The target is a DUF3024 domain-containing protein from Actinomycetes.

Target sequence: MAITELDRRRISSWCEARVPADLRDEILVSASFRGNSAVITERRPPWREDFGPEWSSRRIAKLTVDPAVNTWILYATDRNDRLLNYSRDIGVGVSLVEILAELQTDPTAIFWG

Starting nanobody, numbered sequentially along the chain: QVQLVESGGGVVQAGGSLRLSCAASGSISNFYIMAWYRQAPGNVRRLVAAIHNYNDKTNYEDSVRGRFTISRDNAENTVSLQMNSLKPEDTAIYYCNVIYYRRGGYREGDSWGQGTQVTVSS

The two are predicted to dock like this:
Amino acid sequence: MAITELDRRRISSWCEARVPADLRDEILVSASFRGNSAVITERRPPWREDFGPEWSSRRIAKLTVDPAVNTWILYATDRNDRLLNYSRDIGVGVSLVEILAELQTDPTAIFWG
Amino acid sequence: QVQLVESGGGVVQAGGSLRLSCAASGSISNFYIMAWYRQAPGNVRRLVAAIHNYNDKTNYEDSVRGRFTISRDNAENTVSLQMNSLKPEDTAIYYCNVIYYRRGGYREGDSWGQGTQVTVSS
């Protein structure tokens, strides 16, 4: 089973809306999808000219859904880009709307800093 | 804040090898790059190698390309620098740091560790 097209559009639109149009040359936020999972990444301009033109990337979060009960799990990343189950009061068994609100407000500063 | 502890330095003959290790502790999940630097006597600290957090892409200064390899050990939360075919000009104190982004650009972490001395004799 896979994330529905509606939910994929909701997540992608959320990513686009996170970045104001006038900052699109400093930050890109996007989602990629695989099966029941979505991965949100943040990209920044190249760090140093002498280290190449490539934009840097950081995995911000992973979202997974159990489509049988339409509940979502939010994962954060640690300093080694390993996934951590996000264990604040709303991290397990919640709706997509609640997951995206948690990402937006980021009360623990684990996602955006 | 992040704390950085470098280790693995020593004295070796030219042509030898050393493996440096960098342990990063503290709650930092928003950095993009981990990097090794070196500072030879009388010189400024200079970038040697870097590894991107998400995709493990690497880059090196020209003088070490092909001889040094930066890597991450996810199980131990460390970054290593494998240094092969060492030359006397590689003699320096080696430091690691994390690179994160704030408004206006990239920043190195707030403080540096003590570093680890590498001395290559001819």

All structures and effects on binding described here are computed predictions, and none has been tested by experiment.

## Variant 1: N30W+I33W

Both swaps lie in the binder's CDR1, where Asn30 rests against target Arg58 and Ile33 against target Trp47. The pair is predicted to improve binding and becomes the current lead. Trp30 extends to target Thr77, Asp78 and Arg79, while Trp33 adds target Phe51 and a hydrogen bond to Ser56. A broad ring with a hydrogen-bond donor plausibly suits this aromatic and polar patch, though neither swap can take the credit alone.

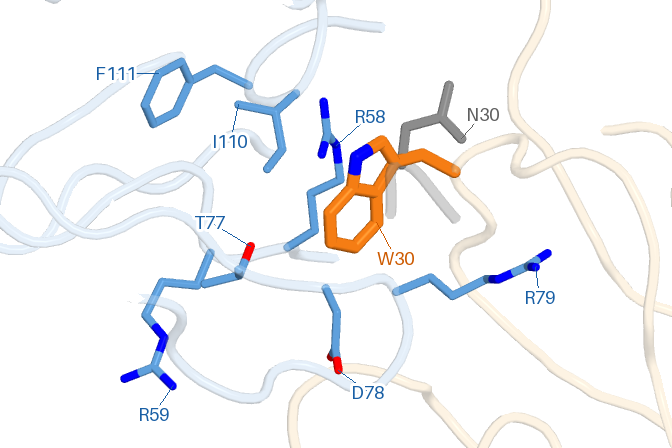
N30W near target Arg58 and Thr77 to Arg79, with the old side chain gray, the new one orange and target residues blue. These views use one predicted model apiece and draw its polar contacts as dashes; the text follows the consensus of the predictions, so the two can differ.

## Variant 2: F31D+I99V

Phe31 in CDR1 contacts target Arg79, and Ile99 in CDR3 contacts target Trp47. The predicted effect is strongly negative, and the binder has no reliable placement. Aspartate might seem a natural partner for arginine, but both swaps remove nonpolar surface, which may matter more.

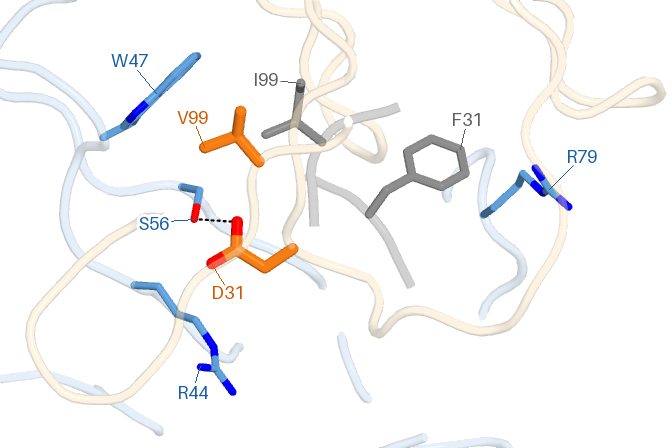
F31D+I99V with target Arg44, Trp47, Ser56 and Arg79.

## Variant 3: H52W+G104A

His52 in CDR2 touches target Ser56 and Ser57, hydrogen-bonding to the latter's backbone. Gly104 in CDR3 grazes target Glu26. This variant underperforms badly in silico. The binder shifts, Trp52 keeps only Ser56, and Ala104 finds no stable partner. Binder Tyr32 and Trp33 also lose contacts with these serines, suggesting that tryptophan is too bulky at 52.

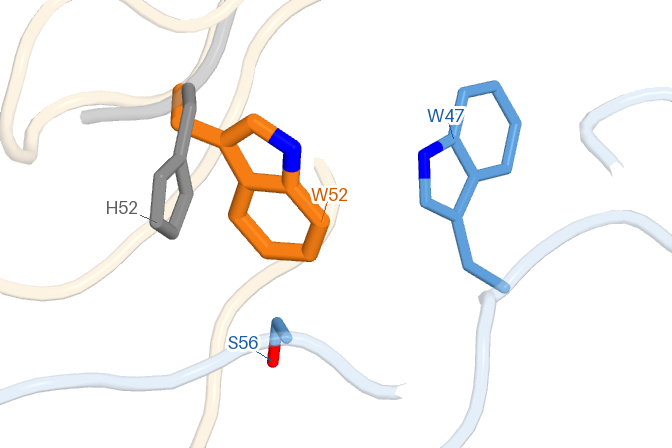
H52W beside target Trp47 and Ser56, with the old binder laid onto the new pose.

## Variant 4: I28K+Y32M

In CDR1, Ile28 leans on target Arg79. Tyr32 hydrogen-bonds to target Glu42 and lies against Arg44 and Ser56 to Arg58. The swaps are predicted to impair binding severely, leaving no dependable pose. Methionine lacks both ring and hydroxyl, and lysine may bring positive charge too close to Arg79.

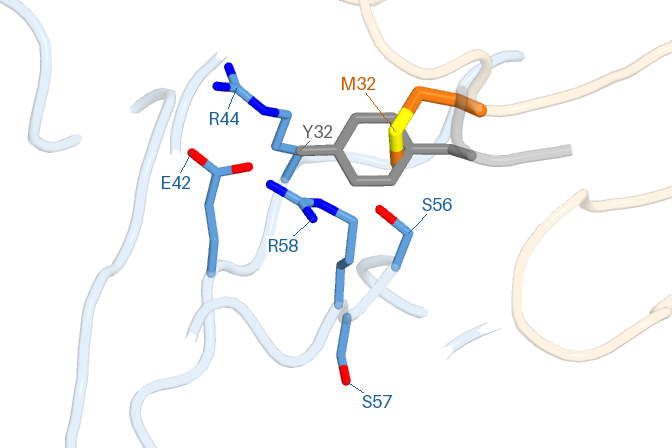
Y32M among target Glu42, Arg44 and Ser56 to Arg58.

## Variant 5: Y54F+Y106F

Tyr54 in CDR2 contacts target Ser57 and Arg59. Tyr106 in CDR3 covers target Pro45, Trp47 and Ser56, hydrogen-bonding to Ser56 and the Pro45 backbone. Removing both hydroxyls has a large negative predicted effect. The rings stay at the interface, Phe54 on target Ser57 and Arg58, and Phe106 on Arg44, Pro46, Trp47 and Ser56. Both hydrogen bonds from 106 disappear, however, so packing alone seems insufficient.

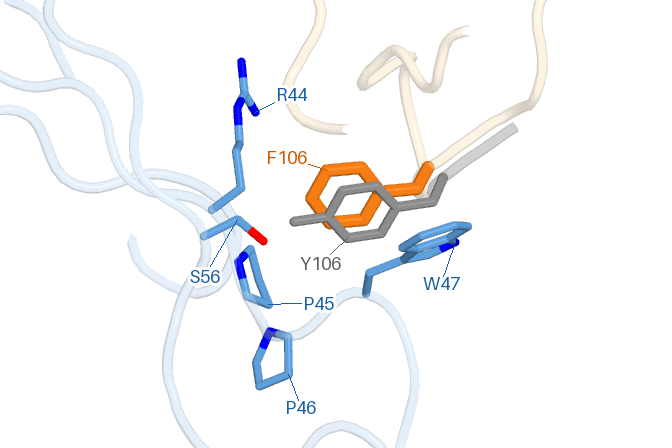
Y106F with target Arg44 to Trp47 and Ser56.

## Variant 6: Y32L+Y54S

Binder Tyr32, the partner of target Glu42, and binder Tyr54 both lie along the target strand around Ser57. Replacing them is predicted to impair binding greatly, and no convincing complex emerges. The strand probably needs coverage that these smaller side chains cannot supply.

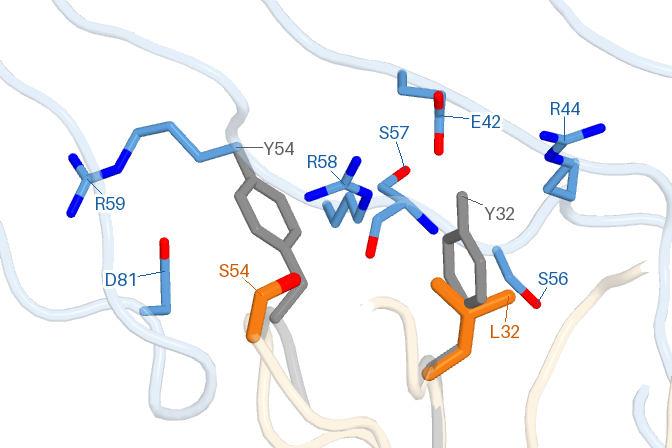
Y32L+Y54S laid onto the earlier pose, near target Glu42, Arg44 and Ser56 to Arg59.

## Variant 7: W30N+A50W

Binder Trp30, which touches target Arg58 and Thr77 to Arg79, reverts to asparagine. Ala50 in CDR2, beside target Trp47 and Phe51, becomes tryptophan. In silico, the variant underperforms by a wide margin and its placement is uncertain. Crowding at 50 is a likely cause, since even alanine already reaches both target rings.

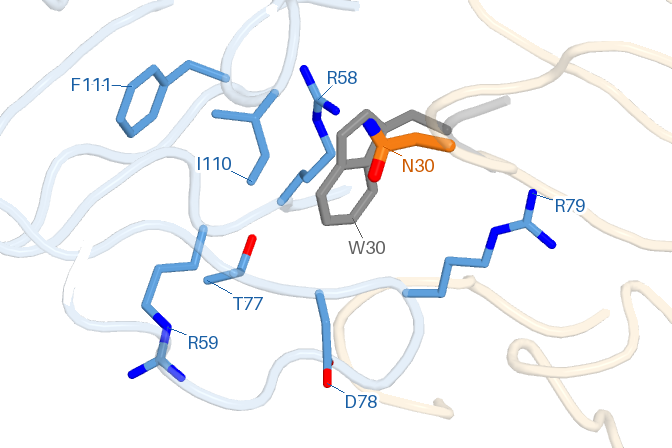
W30N near target Arg58 and Thr77 to Arg79.

## Variant 8: S27P+Y101A

Ser27 in CDR1 has no lasting target contact, whereas Tyr101 in CDR3 rests on target Arg44 and Pro45. The predicted effect is negative. Pro27 makes no steady contact either, Ala101 retains only Arg44, and binder His52 loses target Ser57. The missing ring may be responsible, although proline could also constrain CDR1.

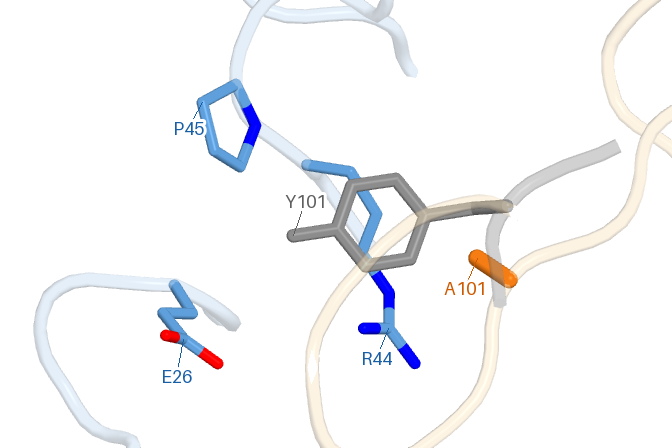
Y101A with target Glu26, Arg44 and Pro45.

## Variant 9: I28L+Y32W

Binder Ile28 contacts target Arg79, and binder Tyr32 links target Glu42 and Arg44 with Ser56 to Arg58. The variant is predicted to impair binding. Leu28 keeps Arg79 and adds a backbone hydrogen bond to it. Trp32 touches the same residues as tyrosine but loses the Glu42 hydrogen bond, and binder Trp33 and His52 lose their bonds to the target serines. The larger ring may disturb a close-fitting polar network.

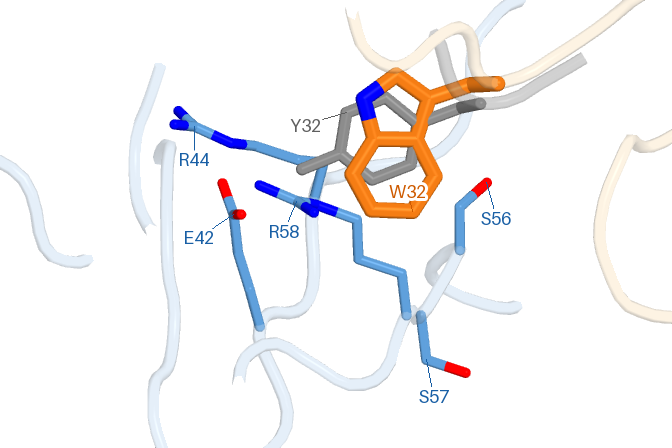
Y32W among target Glu42, Arg44 and Ser56 to Arg58.

## Variant 10: F31D+W33V

Binder Phe31 borders target Arg79, while binder Trp33 spans target Trp47, Phe51 and Ser56. The predicted effect is sharply negative, with no well-defined pose. Valine probably cannot bridge that patch, but F31D has now appeared in two such variants and is also suspect.

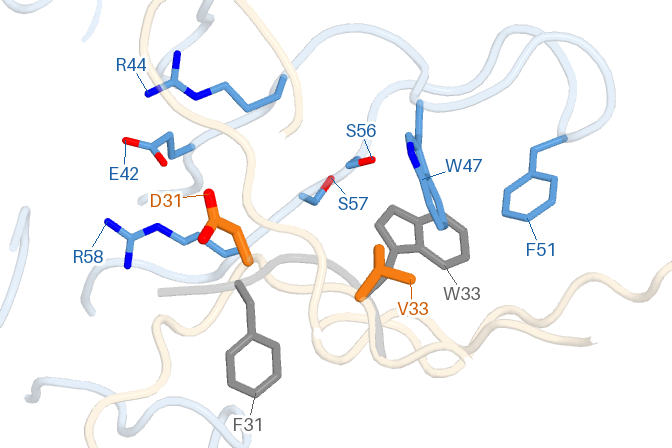
W33V+F31D laid onto the earlier pose, near target Trp47, Phe51 and Ser56 to Arg58.

## Variant 11: Y32F+Y106Q

Both binder tyrosines combine packing with hydrogen bonds, Tyr32 to target Glu42 and Tyr106 to target Pro45 and Ser56. This pair heavily underperforms the current lead in silico and yields no trustworthy pose. Phenylalanine keeps a ring without a donor, and glutamine offers a donor without a ring. These sites may need both features.

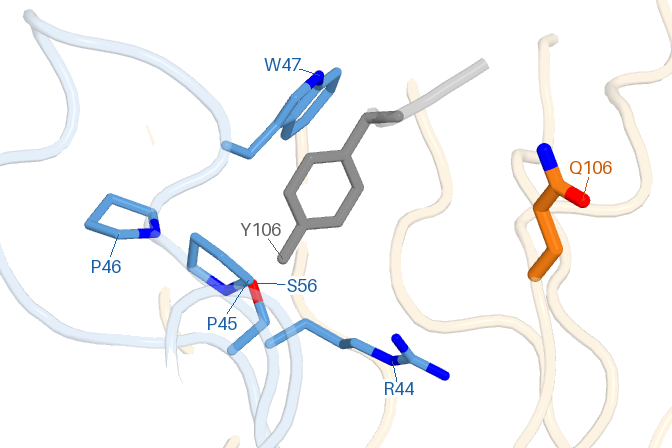
Y106Q laid onto the earlier pose, beside target Arg44 to Trp47 and Ser56.

## Variant 12: W30N+W33L

These swaps remove the binder tryptophans facing target Arg58 and Thr77 to Arg79 (Trp30) and target Trp47, Phe51 and Ser56 (Trp33). They are predicted to impair binding. Asn30 touches only Arg58 and Leu33 only Trp47, much as in the starting design, so reduced coverage is a likely explanation. Because a pose survives with W30N here, A50W looks the likelier problem in variant 7.

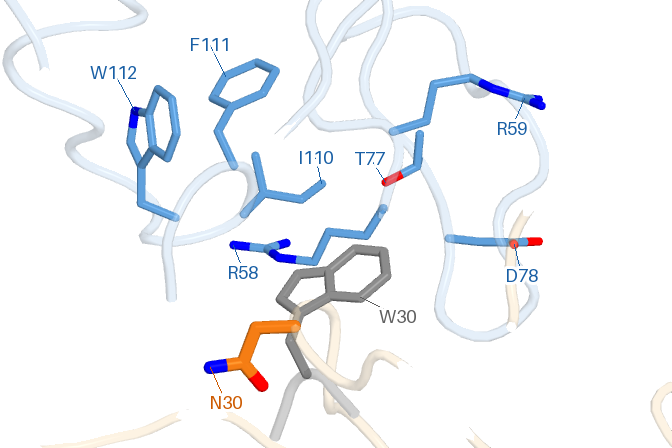
W30N near target Arg58, Thr77 and Asp78.

## Variant 13: G26H+Y54V

Gly26 in CDR1 just brushes target Arg79, and binder Tyr54 lies on target Ser57 and Arg59. A large negative effect is predicted, and the model cannot place the binder with confidence. Valine may be too short to cover the strand, or CDR1 may depend on glycine's flexibility.

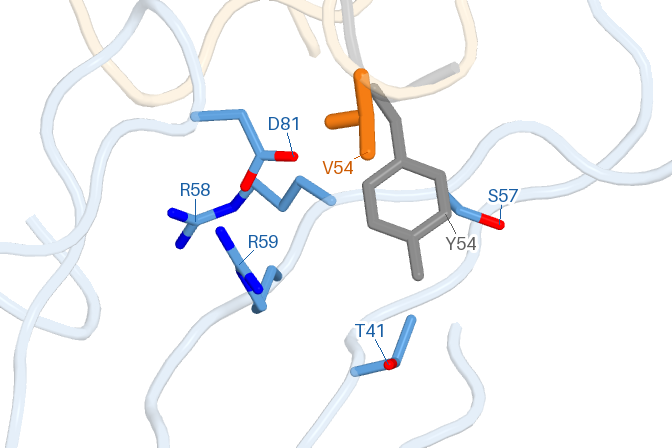
Y54V laid onto the earlier pose, near target Thr41, Ser57 to Arg59 and Asp81.

## Variant 14: A35V+Y106L

Ala35 in CDR1 only grazes target Trp47, which binder Tyr106 contacts along with Pro45 and Ser56. The variant underperforms in silico. Val35 now packs against Trp47, but Leu106 touches just target Arg44 and Trp47 and forms no hydrogen bonds. The extra nonpolar contact apparently fails to offset those losses.

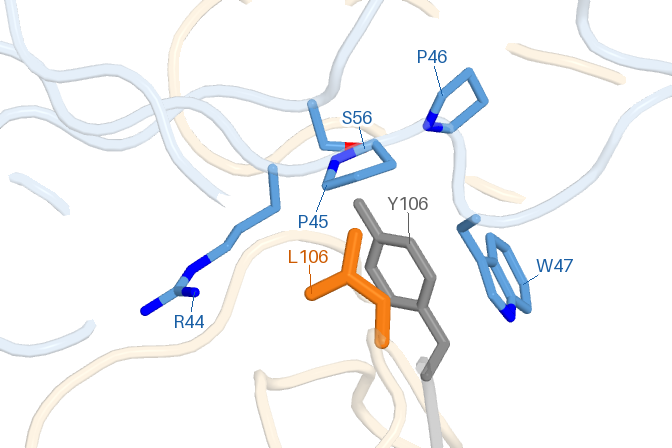
Y106L with target Arg44 to Trp47 and Ser56.

## Variant 15: W30R+Y106W

Binder Trp30 contacts target Arg58 and Thr77 to Arg79, while binder Tyr106 hydrogen-bonds to target Ser56 and the Pro45 backbone. The predicted effect is positive, and this variant becomes the current lead. Trp106 gives up the Ser56 hydrogen bond but covers Ser56 and the whole stretch from target Arg44 to Trp47, bonding to the backbones of Pro45 and Pro46. Proline-rich loops often suit a broad ring with a donor, making this the likelier source of the gain. Arg30 keeps only Arg58, a like charge, so its contacts do not explain the improvement.

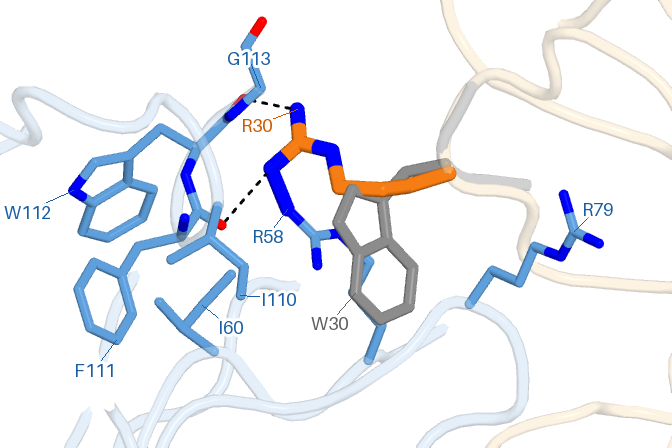
W30R near target Arg58, Arg79 and Phe111.

## Variant 16: R30Q+F31Y

Binder Arg30 sits against target Arg58, and binder Phe31 lightly touches target Arg79 and Asn80. The swaps are predicted to impair binding substantially. Gln30 only skims target Arg58 and Gly113, and Tyr31 has no persistent contact. Binder Asn53, Arg72 and Asn77 lose hydrogen bonds to target Arg79 and Asn80. Loosening along that loop may outweigh any relief of charge repulsion.

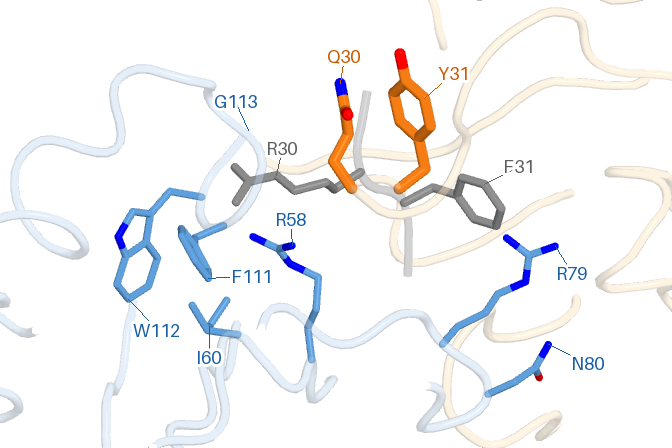
R30Q+F31Y near target Arg58, Arg79, Asn80 and Gly113.

## The resulting design

Variant 15 is the best design overall, carrying N30R+I33W+Y106W relative to the start. It far outperforms the starting nanobody in silico, although its modeled interface is only moderately confident.

Final sequence: QVQLVESGGGVVQAGGSLRLSCAASGSISRFYWMAWYRQAPGNVRRLVAAIHNYNDKTNYEDSVRGRFTISRDNAENTVSLQMNSLKPEDTAIYYCNVIYYRRGGWREGDSWGQGTQVTVSS

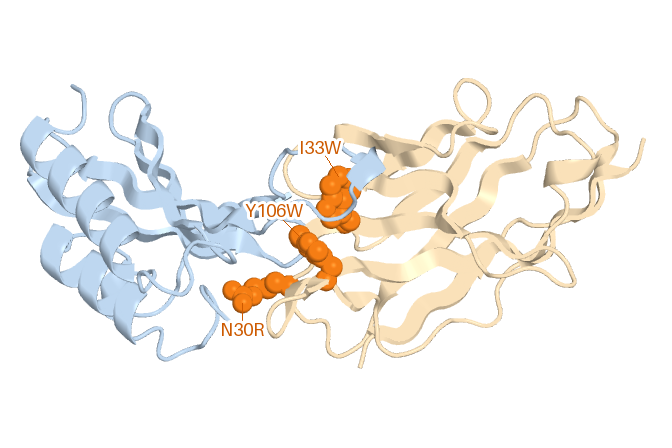
The final complex, with the target pale blue, the binder pale orange and side chains that differ from the start as orange spheres.

## What this target wants

The predictions favor aromatic side chains that also form hydrogen bonds. Binder Trp106 covers the target's Arg44 to Trp47 loop, Trp33 bridges target Trp47, Phe51 and Ser56, and Tyr32 joins target Glu42 to the Ser56 to Arg58 strand. Binder His52 and Tyr54 line that strand, and Tyr101 rests on target Arg44 and Pro45.

Nonpolar binder residues Leu47, Ala50 and Ile99 surround target Trp47. Around target Arg79 and Asn80, the models favor keeping binder Gly26, Ile28 and Phe31, along with hydrogen bonds from Asn53 and framework Arg72 and Asn77. Binder position 30 is less clear, since both tryptophan and arginine appear in improved designs.

The predictions argue against replacing binder Tyr32 or Tyr54, shrinking the rings at 33, 101 or 106, using phenylalanine at 106, adding bulk at 50 or 52, and putting aspartate at 31. Every swap came with a partner, so these preferences remain inferences from paired changes.